# Minibinder mutations against a DUF2384 domain-containing protein

The target is a DUF2384 domain-containing protein from an Acidobacteriota bacterium.

Target sequence: MAIVSEKEKSTAQRKYTIKTLLGVETTNNLKLAKAVEAGFSFDALERLGKSTGLSLERLRVAMRITPRTLTRRRKQRKLSPEESDRLVSVSRLLAQTFELFEGNKESGMRWVTSPNRALNGQSPLEVAATETGAREVENLIGRLEHGVFT

Starting binder: MLTFDFKVDGKSYRAEIWPISNDKAIAQVYNIDKDYLPLLHTKVPVRDMKKSKDGKPTGYFDIEFVDEDGDLVRVTLHQDGDKLTLVKASSQ

Predicted complex (target, then binder):
Amino acid sequence: MAIVSEKEKSTAQRKYTIKTLLGVETTNNLKLAKAVEAGFSFDALERLGKSTGLSLERLRVAMRITPRTLTRRRKQRKLSPEESDRLVSVSRLLAQTFELFEGNKESGMRWVTSPNRALNGQSPLEVAATETGAREVENLIGRLEHGVFT
Amino acid sequence: MLTFDFKVDGKSYRAEIWPISNDKAIAQVYNIDKDYLPLLHTKVPVRDMKKSKDGKPTGYFDIEFVDEDGDLVRVTLHQDGDKLTLVKASSQ
């Protein structure tokens, strides 16, 4: 594992925010809600995949999009509002994971995609496919960050 | 992720270790004998993290948790590449 200075850690952590993962100008929730209602460009999904190394297939599953729908959206170059909301949710999980891992992308991506006993053997990415599951993963991240176990 | 099953005073535990940096890792510890009862989910210190001649990581994880009986368990795990070994343990 490579040694990372404190300055480089801080810079790397900022690279993996919702803003940078989705390529949007702001993380303000009201502005994000409007972008969701308008529907994100398919380029935002491709950007997320490139930034994290997740394939479109893995992202499709995490967003609960069928293969047929993904093919259609790729041609249309636009996501539906519901799909855009799921994209924001996945991006928030990934940003929170990278913050937990203090900018270590490799370890964060391994954690978020690997089976986890605290999640009954499912990965954080799998559990977070629903809103309820995403909140549970957020709670787990909070416990890991603060050292409190329940 | 590194995983390691170990015993302290006849009780069986599983540690799952997720590296963060040369100074920290996430440790998740479970009691195997109690259907993998969660005992610890926290960041733990890493000591003497180095790379061997082959570029593989070596280092130590100091983990402290309270078991289901209220006993304080302290262990030190040694990483050599993708392997963990128990190098020190106590229970009070």
């Amino acid at each position: 594992m490579a040694i990372v200075s404190e300055k480089e850690k801080s810079t790397a952590q900022r690279k993996y925010t919702i803003k940078t993962l989705l390529g949007v100008e702001t993380t303000n929730n009201l502005k994000l809600a409007k972008a969701v209602e308008a529907g994100f460009s398919f380029d935002a999904l491709e950007r997320l995949g490139k930034s994290t190394g997740l394939s479109l297939e893995r992202l499709r599953v995490a967003m609960r999009i069928t293969p047929r729908t993904l093919t259609r959206r790729r041609k249309q170059r636009k996501l539906s509002p519901e799909e855009s909301d799921r994209l924001v949710s996945v991006s928030r999980l990934l940003a929170q994971t990278f913050e937990l891992f203090e900018g270590n992308k490799e370890s964060g991506m391994r954690w978020v995609t690997s089976p986890n006993r605290a999640l009954n053997g499912q990965s954080p990415l799998e559990v977070a496919a629903t809103e309820t599951g995403a909140r549970e993963v957020e709670n787990l991240i909070g416990r890991l960050e603060h050292g409190v176990f329940t | 992720m590194l995983t390691f099953d170990f015993k302290v005073d006849g009780k069986s535990y599983r540690a799952e270790i997720w590296p963060i940096s040369n100074d920290k890792a996430i440790a998740q510890v479970y009691n195997i004998d109690k259907d993998y009862l969660p005992l610890l989910h926290t960041k733990v210190p890493v000591r003497d993290m180095k790379k061997s001649k082959d570029g593989k990581p070596t280092g130590y994880f100091d983990i402290e948790f309270v078991d289901e009986d209220g006993d304080l368990v302290r262990v030190t795990l040694h990483q050599d590449g993708d392997k963990l070994t128990l190098v020190k343990a106590s229970s009070q």

All structures and changes in binding described here are computed predictions, not measurements.

## Glutamate in place of Lys24, valine in place of Ile26

With both mutations in the binder's third strand, the mutant comes out far behind the starting design in the prediction. Originally, Lys24 forms a salt bridge with the target's Glu102, and Ile26 rests against the target's Leu100, Phe101 and Leu144. The mutant cannot be placed reliably, so its contacts are unknown. Reversing a charge and shrinking a hydrophobic side chain could both hurt.

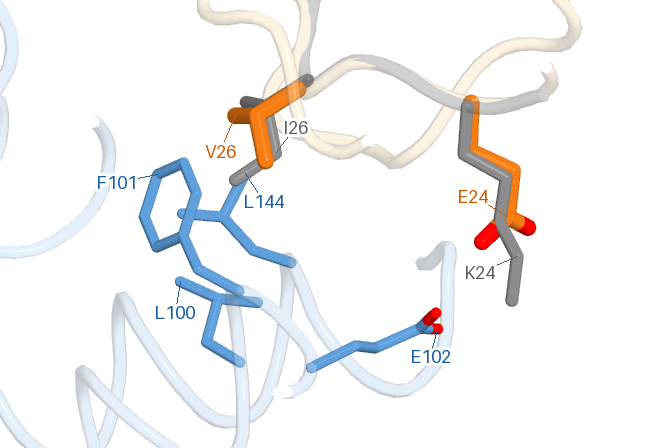
Glutamate at 24 and valine at 26 near the target's Leu100, Phe101, Glu102 and Leu144, with old side chains gray, new ones orange and target residues blue. Here and below, any dashes link polar atoms that lie close in one sampled model; the discussion ignores those that don't recur across predictions.

## Glutamate in place of Lys24

Alone, this mutation leaves the design behind in the prediction, though less severely. The salt bridge to the target's Glu102 gives way to two neighboring negative charges. The binder moves, and its Tyr30 and Lys43 lose hydrogen bonds to the target's backbone. Repulsion is the likely cause, and the milder loss suggests that valine added to the previous one.

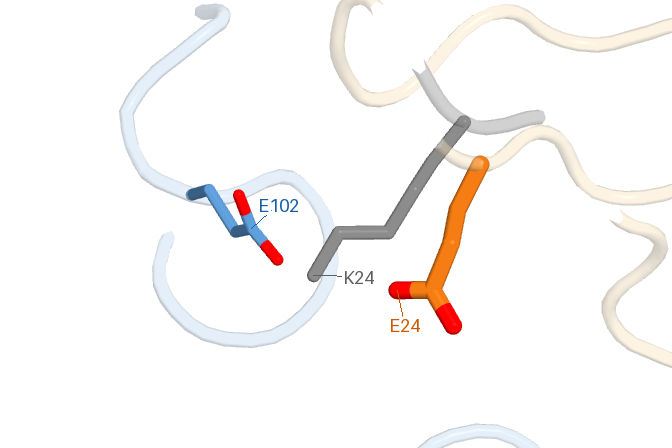
Glutamate in place of Lys24, beside the target's Glu102.

## Phenylalanine in place of Tyr30, glutamate in place of His41

This pair comes out ahead in the prediction and becomes the template. On the fourth strand, His41 touches the target's Ala118, Leu140 and Leu144. Glutamate keeps the Leu144 contact and adds a salt bridge to Arg143 and a backbone hydrogen bond with Val148. On the third strand, phenylalanine still lies against the target's Arg117 but lacks the hydroxyl that bonded to the Ala118 backbone. The new charge pair is a plausible source of the gain, though this mutant cannot separate the two mutations.

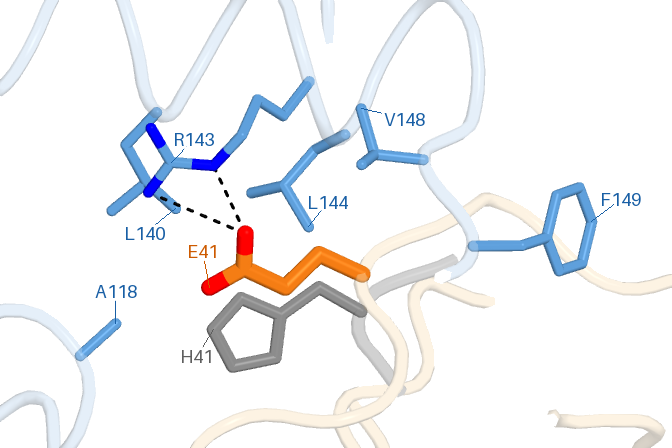
Glutamate in place of His41, with the target's Ala118, Leu140, Arg143, Leu144, Val148 and Phe149.

## Tyrosine in place of Glu16, arginine in place of Lys24

The prediction puts this mutant ahead, and both mutations enter the template. On the second strand, position 16 trades a salt bridge with the target's Arg117 for an aromatic ring against that side chain. Arginine at 24 preserves the positive charge and the bridge to the target's Glu102. The binder's Phe30 also reaches Ala118, while a few other contacts come and go. Either mutation could account for the gain.

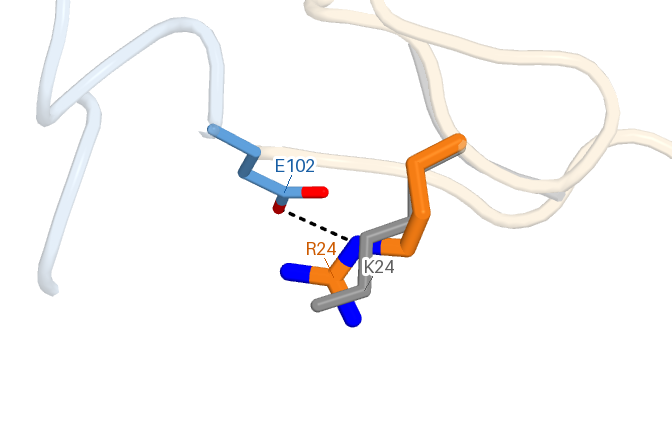
Arginine in place of Lys24, beside the target's Glu102.

## Arginine in place of Gln28

Here the mutant falls behind the template in the prediction. Gln28, on the third strand, hydrogen-bonds to the target's Asn116. Arginine leans on Asn116 and bonds to the Pro115 backbone instead. The binder resettles, gaining a salt bridge from its Asp35 to the target's Arg117 but losing the contacts of Tyr16 with Arg117, Trp18 with Ser114 and Phe30 with Ala118. The longer side chain seems to disrupt the fit of these aromatic rings.

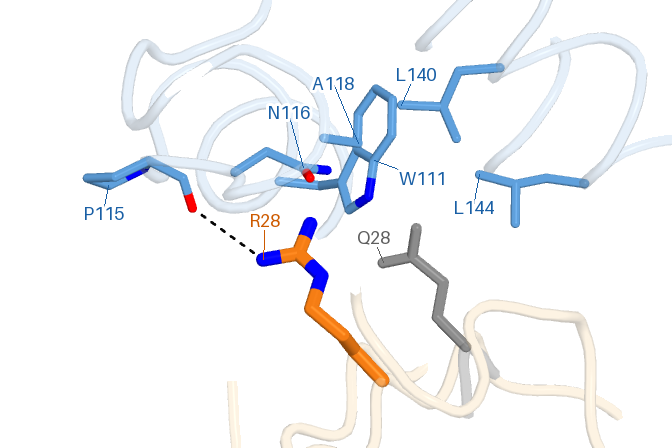
Arginine in place of Gln28, with the target's Trp111, Pro115, Asn116, Ala118, Leu140 and Leu144.

## Tyrosine in place of Phe30, arginine in place of Glu41

Together these come out behind in the prediction. Arginine at 41 touches the target's Ala118 and Leu144, but loses the Val148 backbone bond and brings a positive charge near Arg143, where there was a salt bridge. Tyrosine keeps the contact with the target's Arg117 and loses Ala118. The charge reversal is the likelier culprit.

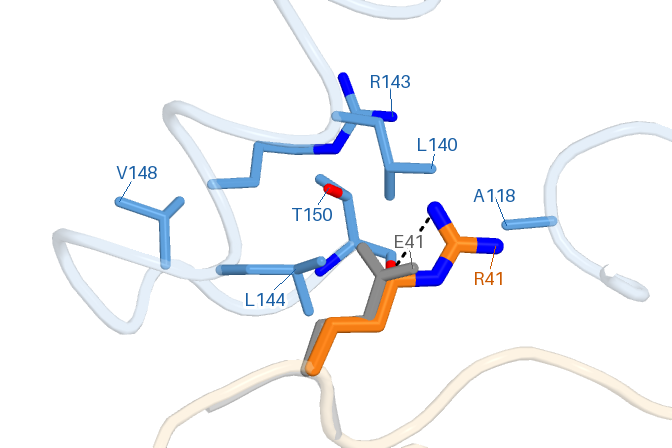
Arginine in place of Glu41, with the target's Ala118, Leu140, Arg143, Leu144, Val148 and Thr150.

## Glutamine in place of Ile26, tyrosine in place of Leu39

This mutant lands far behind in the prediction, with no dependable bound arrangement. In the template, Ile26 meets the target's Leu100, Phe101 and Leu144, while Leu39, on the fourth strand, only grazes Thr150. A polar amide probably suits that hydrophobic patch poorly, although the bulkier tyrosine may contribute.

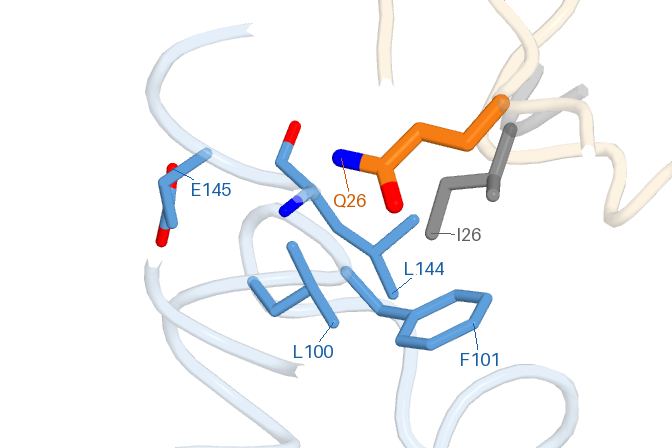
Glutamine in place of Ile26, laid onto the template's pose near the target's Leu100, Phe101, Leu144 and Glu145.

## Histidine in place of Arg14, arginine in place of Glu41

The prediction places this combination far behind the template. Histidine on the second strand removes a positive charge near the target's Arg117 but makes little contact with it. Arginine at 41 again gives up the salt bridge and backbone bond, now lying against the target's like-charged Arg143. That repulsion fits both arginine mutants, but the contacts do not clearly explain the larger loss here.

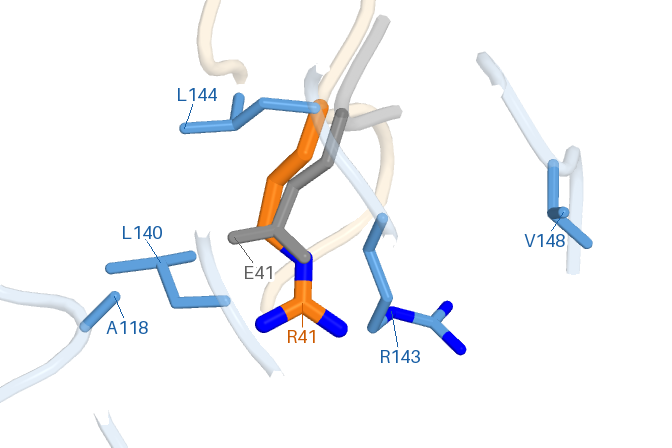
Arginine in place of Glu41, with the target's Ala118, Leu140, Arg143, Leu144 and Val148.

## Tyrosine in place of Pro19, leucine in place of Phe30

These mutations also finish far behind in the prediction. Position 19, on the second strand, keeps its backbone hydrogen bond to the target's Ser107. Leucine still touches the target's Arg117 but not Ala118. The binder sits differently, with Tyr16 off Arg117 and Lys43 no longer bonded to the Leu100 backbone. Losing either proline's rigidity or the flat ring at 30 might unsettle the fit.

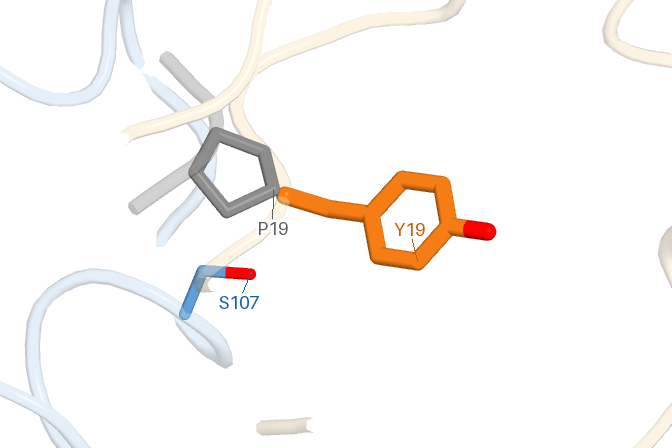
Tyrosine in place of Pro19, beside the target's Ser107.

## Phenylalanine in place of both Ile26 and Val66

With the two added rings, the design drops far behind in the prediction. Phe26 meets the same three hydrophobic target residues as isoleucine, but the binder's Lys43 loses its hold on Leu100. On the sixth strand, Phe66 loses valine's contact with the target's Thr150. Crowding at 26 is possible, though the blame cannot be assigned to one mutation.

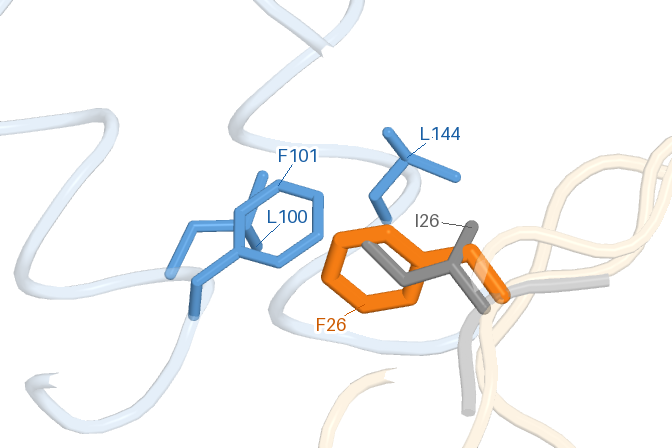
Phenylalanine in place of Ile26, with the target's Leu100, Phe101 and Leu144.

## Methionine in place of Ile20, histidine in place of Pro38

This mutant comes out behind in the prediction. Methionine on the second strand retains isoleucine's contacts with the target's Phe101 and Glu102, but not its backbone hydrogen bond to Asn104. In a binder loop, Pro38 only brushes the target's Thr150, whereas histidine reaches Ala118. The binder repositions, and its Phe30 loses Ala118 while Lys43 loses the Leu100 backbone bond. The new contacts apparently do not offset these losses.

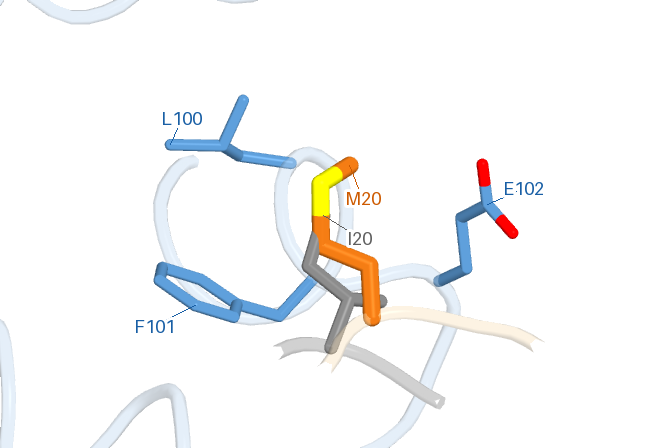
Methionine in place of Ile20, with the target's Leu100, Phe101 and Glu102.

## Tyrosine in place of Phe30, arginine in place of Lys43

Although both mutations are conservative, the mutant trails the template in the prediction. Lys43, on the fourth strand, forms salt bridges with the target's Glu102 and Glu145, lies against Leu100 and bonds to its backbone. Arginine keeps only the Glu102 bridge and the backbone bond. Tyrosine regains its hydrogen bond to the target's Ala118. Lysine's smaller tip may fit better between the two acids, but tyrosine could share responsibility.

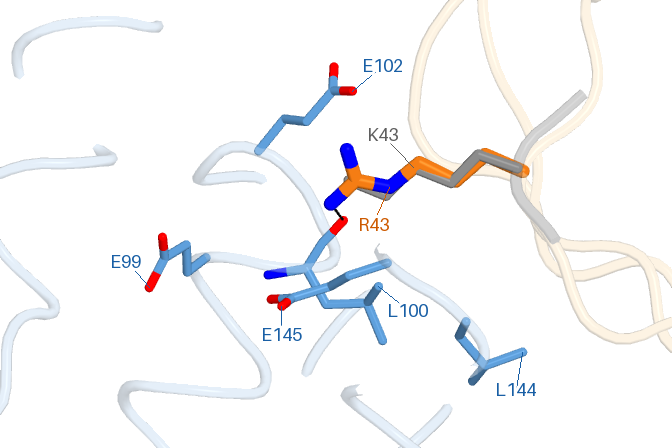
Arginine in place of Lys43, with the target's Glu99, Leu100, Glu102, Leu144 and Glu145.

## Histidine in place of Glu41

Restoring the original residue sets the design behind in the prediction. Histidine touches the target's Leu140 and Leu144 but makes neither the Arg143 salt bridge nor the Val148 backbone bond. The binder's Phe30 and Lys43 each lose a contact too. This single mutation shows that glutamate itself helps, probably by complementing the target's positive charge.

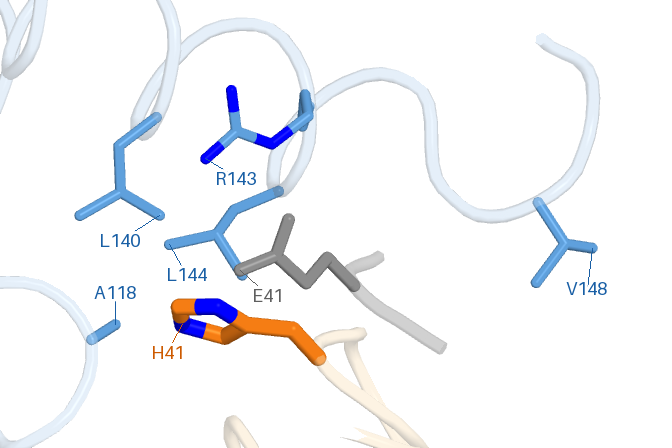
Histidine in place of Glu41, with the target's Ala118, Leu140, Arg143, Leu144 and Val148.

## Alanine in place of Thr42

The alanine mutant comes out ahead in the prediction and becomes the template. Both side chains, on the fourth strand, make only glancing contact with the target's Leu144 and Gly147. The neighboring Lys43 now also rests against the target's Glu145. A smaller residue may let the strand settle better, but the contacts offer little explanation.

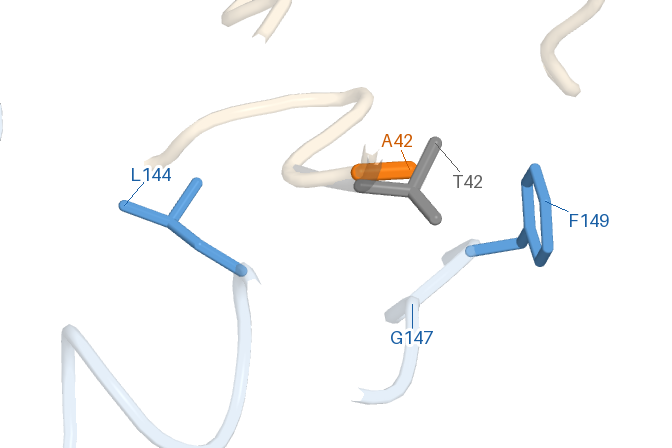
Alanine in place of Thr42, with the target's Leu144, Gly147 and Phe149.

## Glutamate in place of Asp23, leucine in place of Ile26

This mutant is about level with the template in the prediction, and neither mutation is kept. Position 23, in a binder loop, has no lasting target contact with either acid. Leucine preserves the contacts with the target's Leu100, Phe101 and Leu144, suggesting that a hydrophobic side chain of the same size is tolerated.

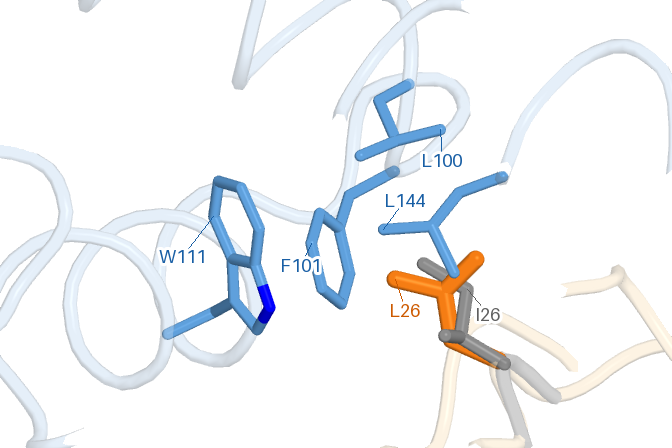
Leucine in place of Ile26, with the target's Leu100, Phe101, Trp111 and Leu144.

## The final design

The best design carries Tyr16, Arg24, Phe30, Glu41 and Ala42. It comes out far ahead of the starting binder in the prediction, with a confidently modelled interface.

Final binder: MLTFDFKVDGKSYRAYIWPISNDRAIAQVFNIDKDYLPLLEAKVPVRDMKKSKDGKPTGYFDIEFVDEDGDLVRVTLHQDGDKLTLVKASSQ

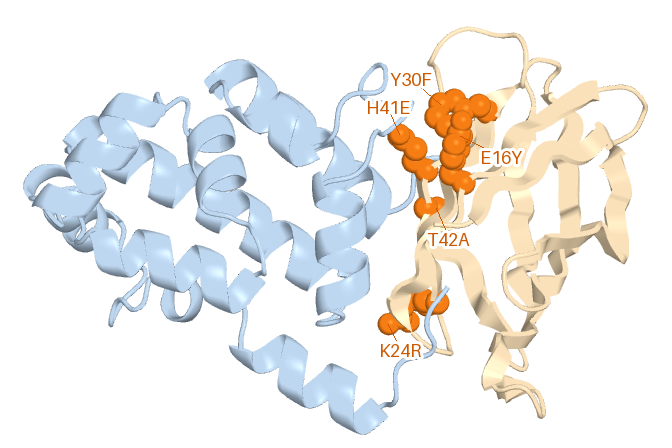
The final complex, with the target pale blue, the binder pale orange and side chains that differ from the start as orange spheres.

## What the predictions favor

The predictions favor a hydrophobic center bordered by complementary charges. Binder position 26 suits isoleucine or leucine against the target's Leu100, Phe101 and Leu144. Mutants with smaller, larger or polar residues there fall far behind, though each carries a second mutation. The binder's Trp18, never mutated, and Ile20 also cover Phe101.

The clearest preferences are a positive residue at binder position 24, facing the target's Glu102, and glutamate at 41, facing Arg143. Reversing either charge is best avoided. The binder's Lys43 spans Glu102 and Glu145, and several losing mutants lack its bond to the Leu100 backbone. Beside it, alanine at 42 does better than threonine.

Along the target's loop around Arg117, the favored binder has aromatic rings at 16 and 30, although neither is tested alone. Glutamine at 28 reaches the target's Asn116, and lengthening it to arginine is disfavored despite the new contacts that brings.